A binder at this site must solve two chemical problems at once. Part of the surface is made of greasy phenylalanine, isoleucine and leucine side chains, while close by lie loop backbone and a mixture of acidic and basic groups, which need polar partners if they lose their water. The target is threonine--tRNA ligase from Flavonifractor, possibly just one domain of it.

Target sequence: MVFGSIERFIGVITEHFAGAFPTWLSPVQVKILTITERADEYAKKVAAALNAQGFRVELDLRNEKIGKKIREAQLEKDPYMLVLGDKEAESGQVAVRHRADGDLGVMSLDAFTAQLKELVDSRSIK

Starting binder, 65 residues: QNEKKEIIKLFVEALKNVVRDAKEEFKEMEKEGASKEEMEEILKIFAKRFIKYIKHFIELLKKMQ

All structures and binding outcomes here are computed predictions, with no measured affinities behind them.

The binder meets the target with two helices. Each design applies swaps to the best design so far, and residues belong to the binder unless marked as the target's.

At the start, N17 rests on target G19, while K48 forms salt bridges with target E58 and E76 near the like charge of target K31. Does N17Q+K48R raise, lower or preserve binding?

It raises predicted binding, and both swaps carry forward. Q17 and R48 keep the same partners, and E6 no longer sits close to the like-charged target E7. Arginine's broad charged group may suit the glutamates better, but neither swap is tested alone.

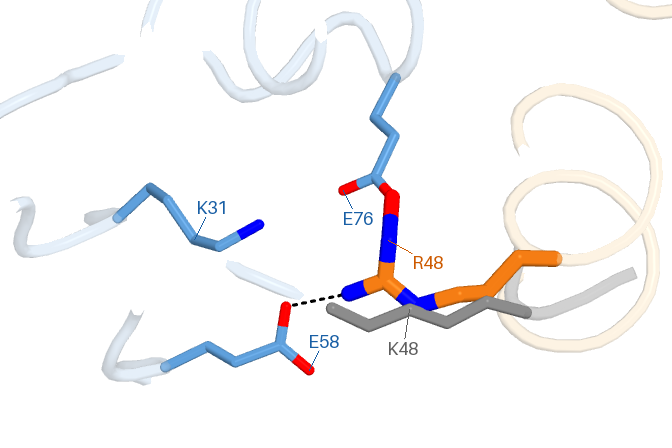
K48R, with the old side chain gray, the new one orange, and target K31, E58 and E76 blue. Dashes in these pictures mark polar contacts in a single prediction; the discussion ignores those that don't recur across predictions.

I7 grazes target L25, L60 lies against it, F46 brushes target L75, and K16 has no steady partner. What is your call on I7K+K16Q+F46Y+L60R: keep, cut or indifferent?

Cut; predicted binding worsens greatly, and no reliable bound arrangement emerges. Placing charges beside greasy target L25 is a plausible cause, though any of the swaps could contribute.

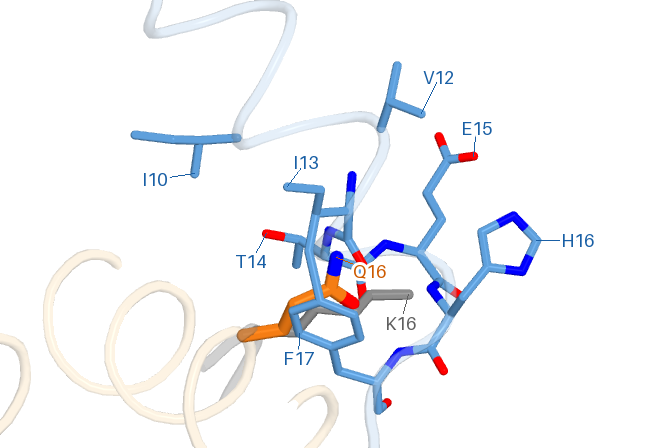
K16Q laid onto the earlier pose, near target I13, T14 and F17.

R20 makes no lasting contact with the target. Does R20N weaken binding?

No, predicted binding looks unaffected, and the swap is not adopted. N20 also finds no partner, which probably explains why losing this charge matters little.

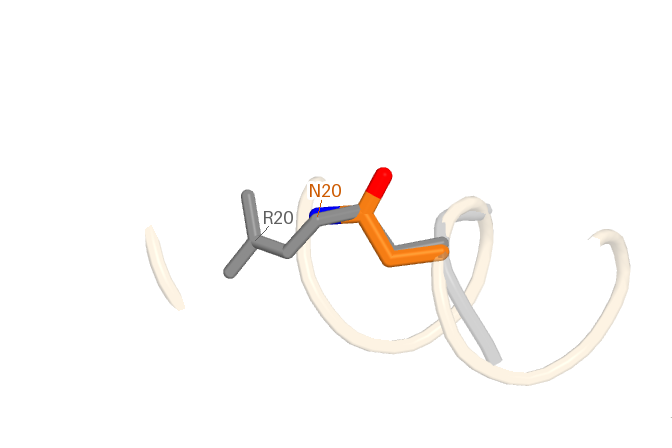
R20N, with the old binder laid onto the new pose and no target residue close enough to draw.

A14 touches target F21, and L60 touches target L25. I45 lies across target E72, L75 and E76, while R48 pairs with target E58 and E76. Does A14V+I45A+R48Y+L60M raise, lower or preserve binding?

It lowers predicted binding sharply, leaving no trustworthy complex. Losing R48's charge, shrinking residue 45 and crowding target F21 are all possible causes.

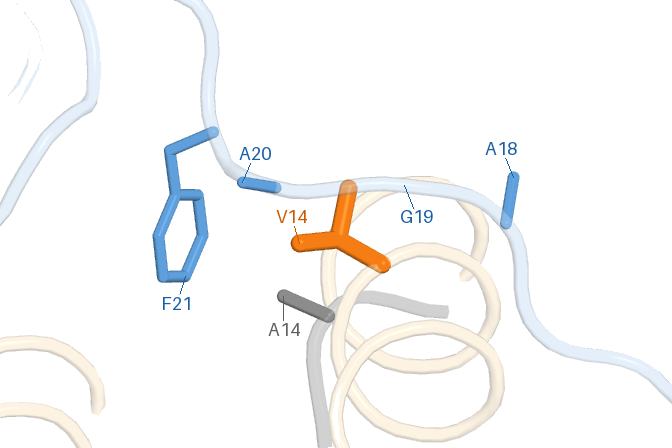
A14V laid onto the earlier pose, beside target A18, G19, A20 and F21.

K52 leans on target V28 and forms salt bridges with target E58 and E76, near target K31. Is K52Y one to keep, cut or shrug at?

Cut; modelled binding is far worse, and the binder has no dependable placement. Tyrosine is neutral and bulky, so it probably leaves the glutamates without a countercharge and may also fit poorly.

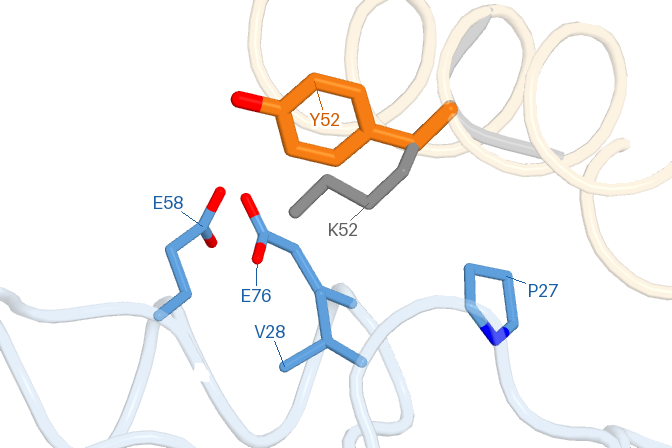
K52Y laid onto the earlier pose, among target P27, V28, E58 and E76.

One turn beyond K52 and its salt bridges, H56 hydrogen-bonds to the backbone of target L25 and touches target S26, P27 and R56. Does K52Y+H56D weaken binding?

Yes, the predicted loss is large, again with no credible pose. Aspartate could in principle pair with target R56, but there is no rescue. Since K52Y is so damaging alone, this says little about H56D.

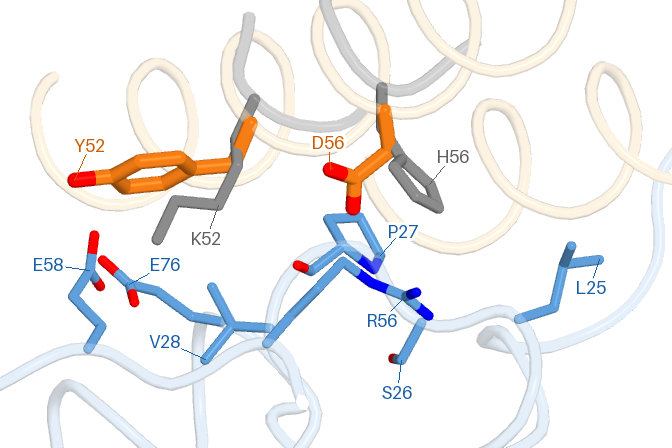
K52Y+H56D laid onto the earlier pose, with target L25, R56, E58 and E76.

A14 contacts target F21, K16 lacks a steady partner, and E25 pairs with target R71. R49 hydrogen-bonds to the backbone of target L75 and lies along target E76 and K77. Does A14F+K16R+E25N+R49E raise, lower or preserve binding?

It lowers computed binding greatly, and no new contacts can be trusted. Reversing the charge at 49 beside target E76 is a likely culprit, though the bulk at 14 and the lost salt bridge at 25 may also count.

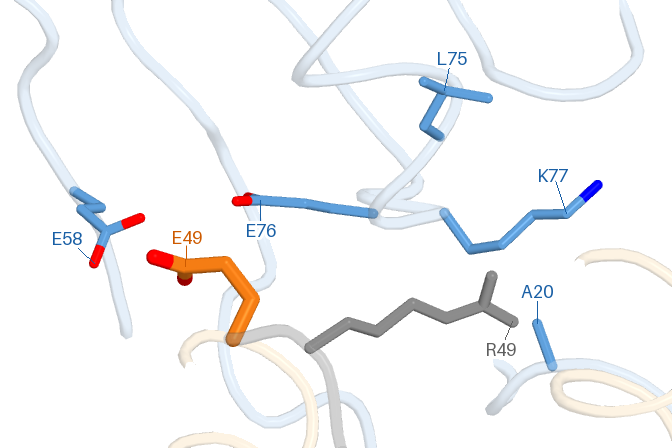
R49E laid onto the earlier pose, near target L75, E76 and K77.

I45 sits against target E72, L75 and E76. What is your call on I45V: keep, cut or indifferent?

Keep; predicted binding improves. V45 still touches target E72 and E76 but lets go of target L75. Elsewhere, Q17 moves from target G19 to target A18, and K52 leaves target V28. A side chain one carbon smaller may let the helix settle more comfortably, although the contacts alone do not explain the gain.

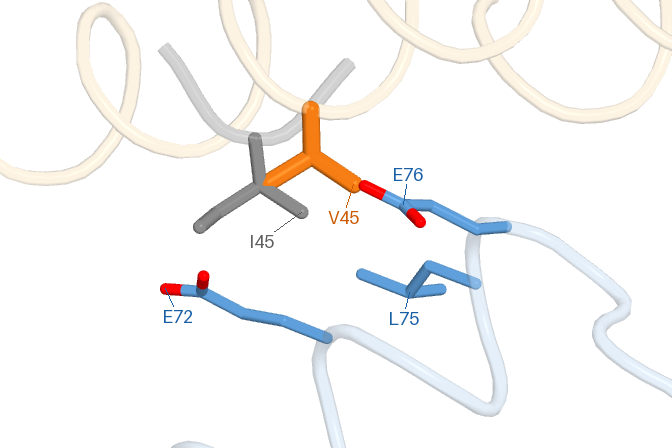
I45V beside target E72, L75 and E76.

L15 has no regular partner on the target. Does L15V weaken binding?

No, modelled binding is about the same, so L15 stays. V15 likewise makes no steady contact, and K52 regains its touch on target V28 without evident benefit.

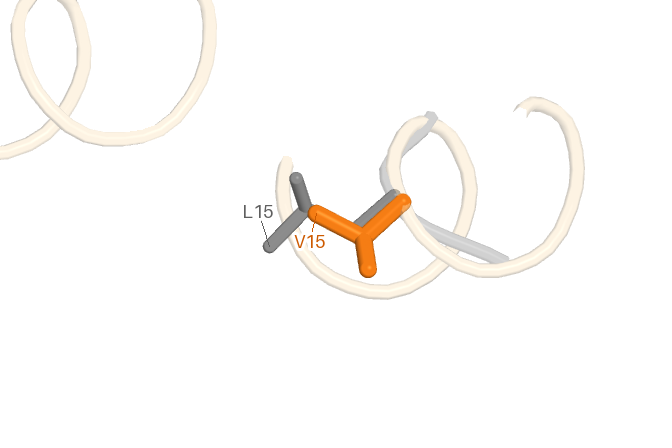
L15V, with the old binder laid onto the new pose and no target residue within drawing range.

L10 nestles against target F21, P22 and L25, and D21 skims target K77. E25 pairs with target R71, and E41 with target K68, near target E72. Does L10R+D21Q+E25Y+E41D raise, lower or preserve binding?

It lowers predicted binding. R10 now touches target I10 and I13, Q21 hydrogen-bonds to the backbone of target A18, Y25 rests on target L75, and D41 retains the salt bridge. Putting a charge among greasy residues and giving up the pairing with target R71 may outweigh the new contacts.

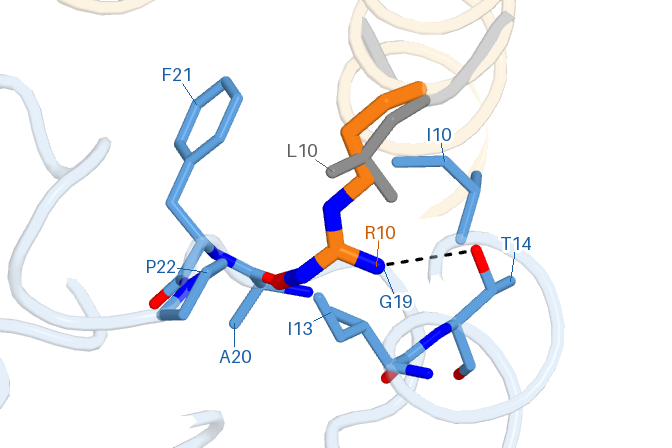
L10R, with the old binder laid onto the new pose, near target I10, I13 and F21.

A14 presses on target F21, while H56 bonds to the backbone of target L25 and touches target S26, P27 and R56. Should A14G+H56R be kept or cut, or does it make no difference?

Keep it; computed binding improves. The binder shifts, leaving G14 in faint contact with target F17 and F21. Binder R56 hydrogen-bonds to the backbone of target W24 as well as target L25, despite the like charge of target R56. Arginine's reach and the room left by glycine could each help, but their effects are not separated.

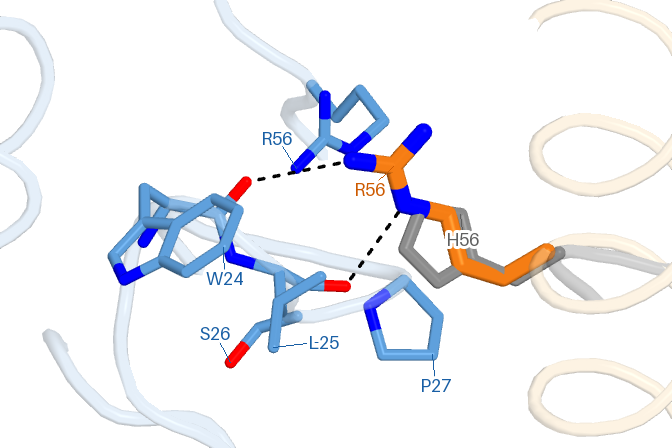
H56R, with the old binder laid onto the new pose, beside target W24, L25, P27 and R56.

I42 lies against target L75. Does I42T weaken binding?

No, predicted binding holds roughly level, and the best design so far is unchanged. T42 only grazes target L75, suggesting that this greasy contact contributes little.

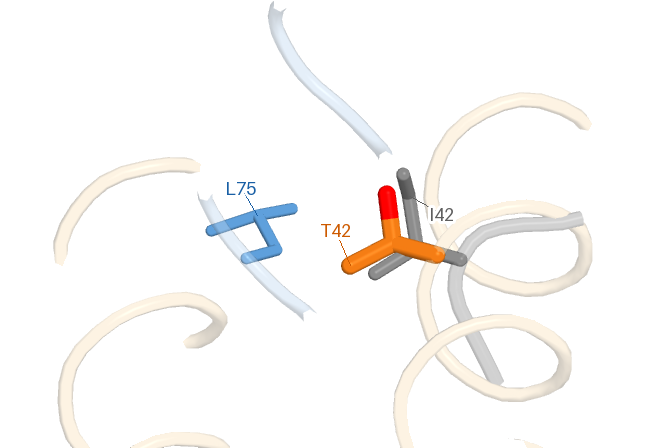
I42T next to target L75.

N2 hydrogen-bonds to target E7, E6 touches target I10, L10 meets target I13, F17 and F21, and E41 pairs with target K68. Does N2K+E6F+L10F+E41A raise, lower or preserve binding?

It lowers modelled binding, even though contacts spread. K2 forms a salt bridge with target E7, F6 covers target F9 and I10, and F10 adds target P22 and L25. A41, however, loses its hold on the target. That loss, or an awkward fit of the larger rings, may be responsible.

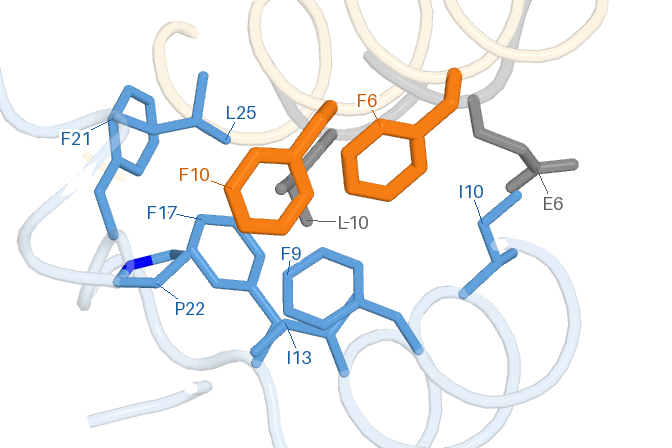
L10F+E6F among target F9, I10, I13, F17 and F21.

R49 still bonds to the backbone of target L75 and runs alongside target E76 and K77. What is your call on R49W: keep, cut or indifferent?

Cut; predicted binding falls steeply, with no convincing complex. Tryptophan's rigid, neutral ring probably cannot reproduce arginine's reach, charge and hydrogen-bond geometry.

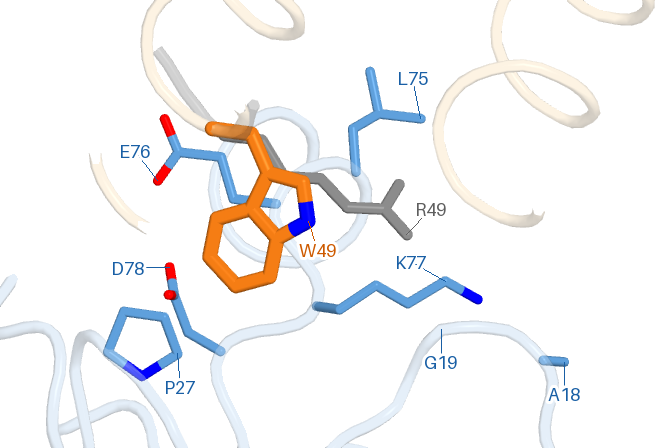
R49W laid onto the earlier pose, near target L75, E76, K77 and D78.

Y53 hydrogen-bonds to the backbone of target G19 and rests on target F21 and P27. Does Y53N weaken binding?

No, it strengthens predicted binding and carries forward. N53 loses the hydrogen bond and scarcely reaches target F21 and P27, so the contacts do not explain the improvement. Perhaps the large ring hinders the fit of its neighbours.

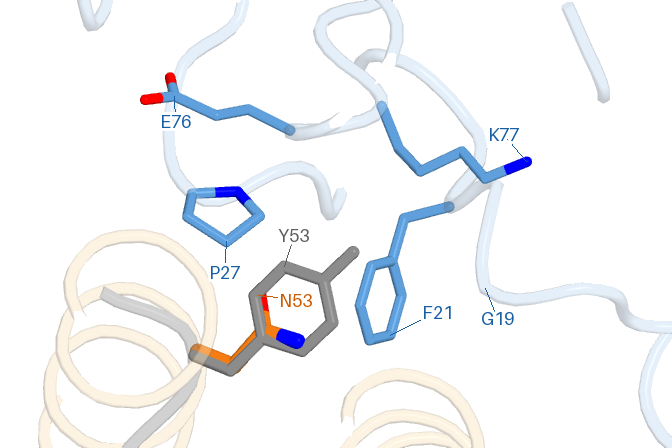
Y53N near target G19, F21 and P27.

R49 retains its backbone bond to target L75 and its contact with target E76 and K77. Does R49Q raise, lower or preserve binding?

It lowers computed binding greatly, and the binder's placement becomes uncertain. Glutamine can donate hydrogen bonds but is shorter and uncharged. Together with R49W, this suggests that neither polarity nor bulk can replace a long, positive side chain here.

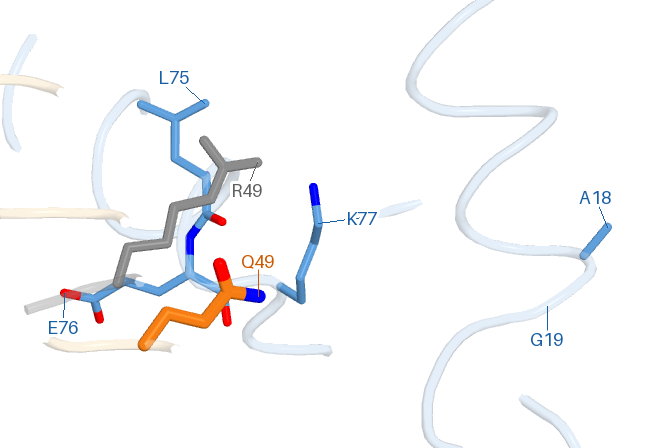
R49Q with target A18, G19, L75, E76 and K77.

E6 touches target I10, while K52 pairs with target E58 and E76 close to target K31. Is E6N+K52F one to keep, cut or shrug at?

Cut; predicted binding worsens. N6 still touches target I10, and F52 lies on target V28 and E58 but cannot form salt bridges. E3 also loses its pairing with target R123. As with K52Y, the missing positive charge is the likeliest cause.

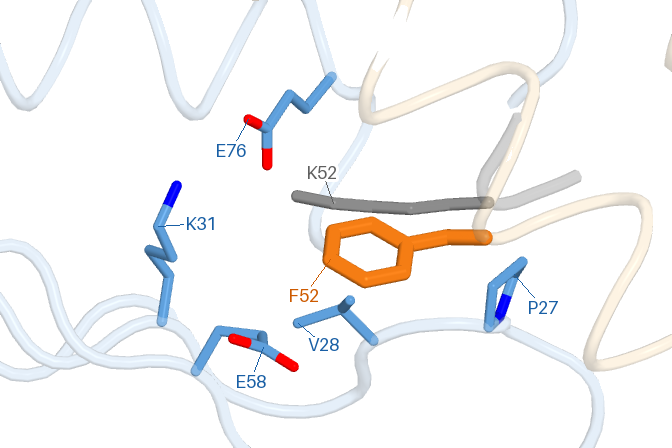
K52F among target P27, V28, K31, E58 and E76.

E6 rests on target I10, I42 now only brushes target L75, and neither I7 nor F57 has a steady partner. Does E6A+I7L+I42T+F57L weaken binding?

No, it strengthens modelled binding, and all these swaps are kept. A6 lightly touches target I6, E7 and I10, and L7 grazes target I6 and I10. T42 and L57 make no lasting contact. E25 gains contact with target L75, while E3 loses its salt bridge to target R123. Removing an acid from a mostly greasy surface may help, but no single swap can take the credit.

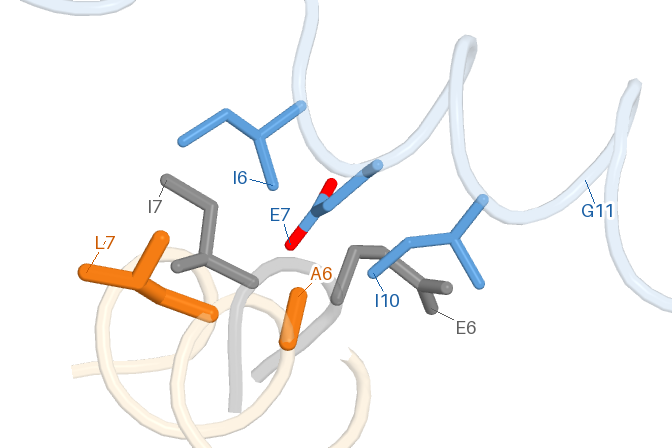
E6A+I7L beside target I6, E7, I10 and G11.

This design is the best overall, and is predicted to bind far better than the start. It carries E6A+I7L+A14G+N17Q+I42T+I45V+K48R+Y53N+H56R+F57L.

Final sequence: QNEKKALIKLFVEGLKQVVRDAKEEFKEMEKEGASKEEMEETLKVFARRFIKNIKRLIELLKKMQ

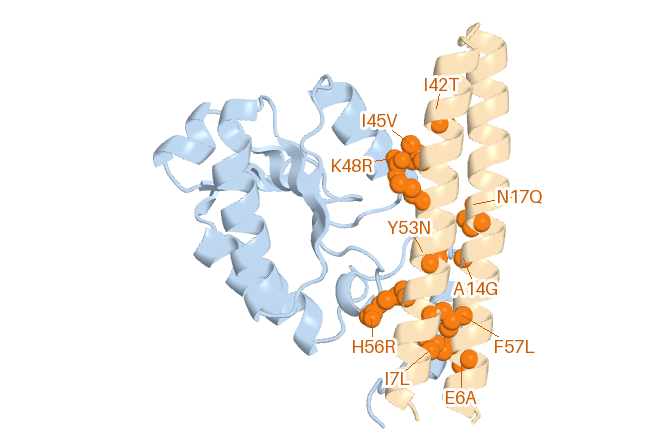
The whole final complex, with the target pale blue, the binder pale orange, and side chains that differ from the start as orange spheres.

Above all, the predictions favor long, positive side chains along the binder's second helix. The clearest cases are R49, which bonds to the backbone of target L75, and K52, which pairs with target E58 and E76. In the final complex, R48 adds salt bridges to target E72 and E76, and binder R56 grips the backbone of target W24 and L25, though each of these arginines arrives alongside another swap.

Between these charges, the predictions favor modest size: valine over isoleucine at 45, and asparagine over tyrosine at 53. On the greasy patch, L10 covers target F9, I10, F17 and F21, F11 joins it on target F21, and L60 and M64 meet target F3. The acids E25 and E41 complement target R71 and K68, although their value is inferred only from combined swaps.

The changes most clearly disfavored are neutral replacements at 49 and aromatic rings at 52. More tentatively, the predictions argue against adding charge over the greasy patch, enlarging residue 14, or removing the acids at 25 and 41. Overall, they favor well-placed charges and a comfortable fit over simply touching more of the target.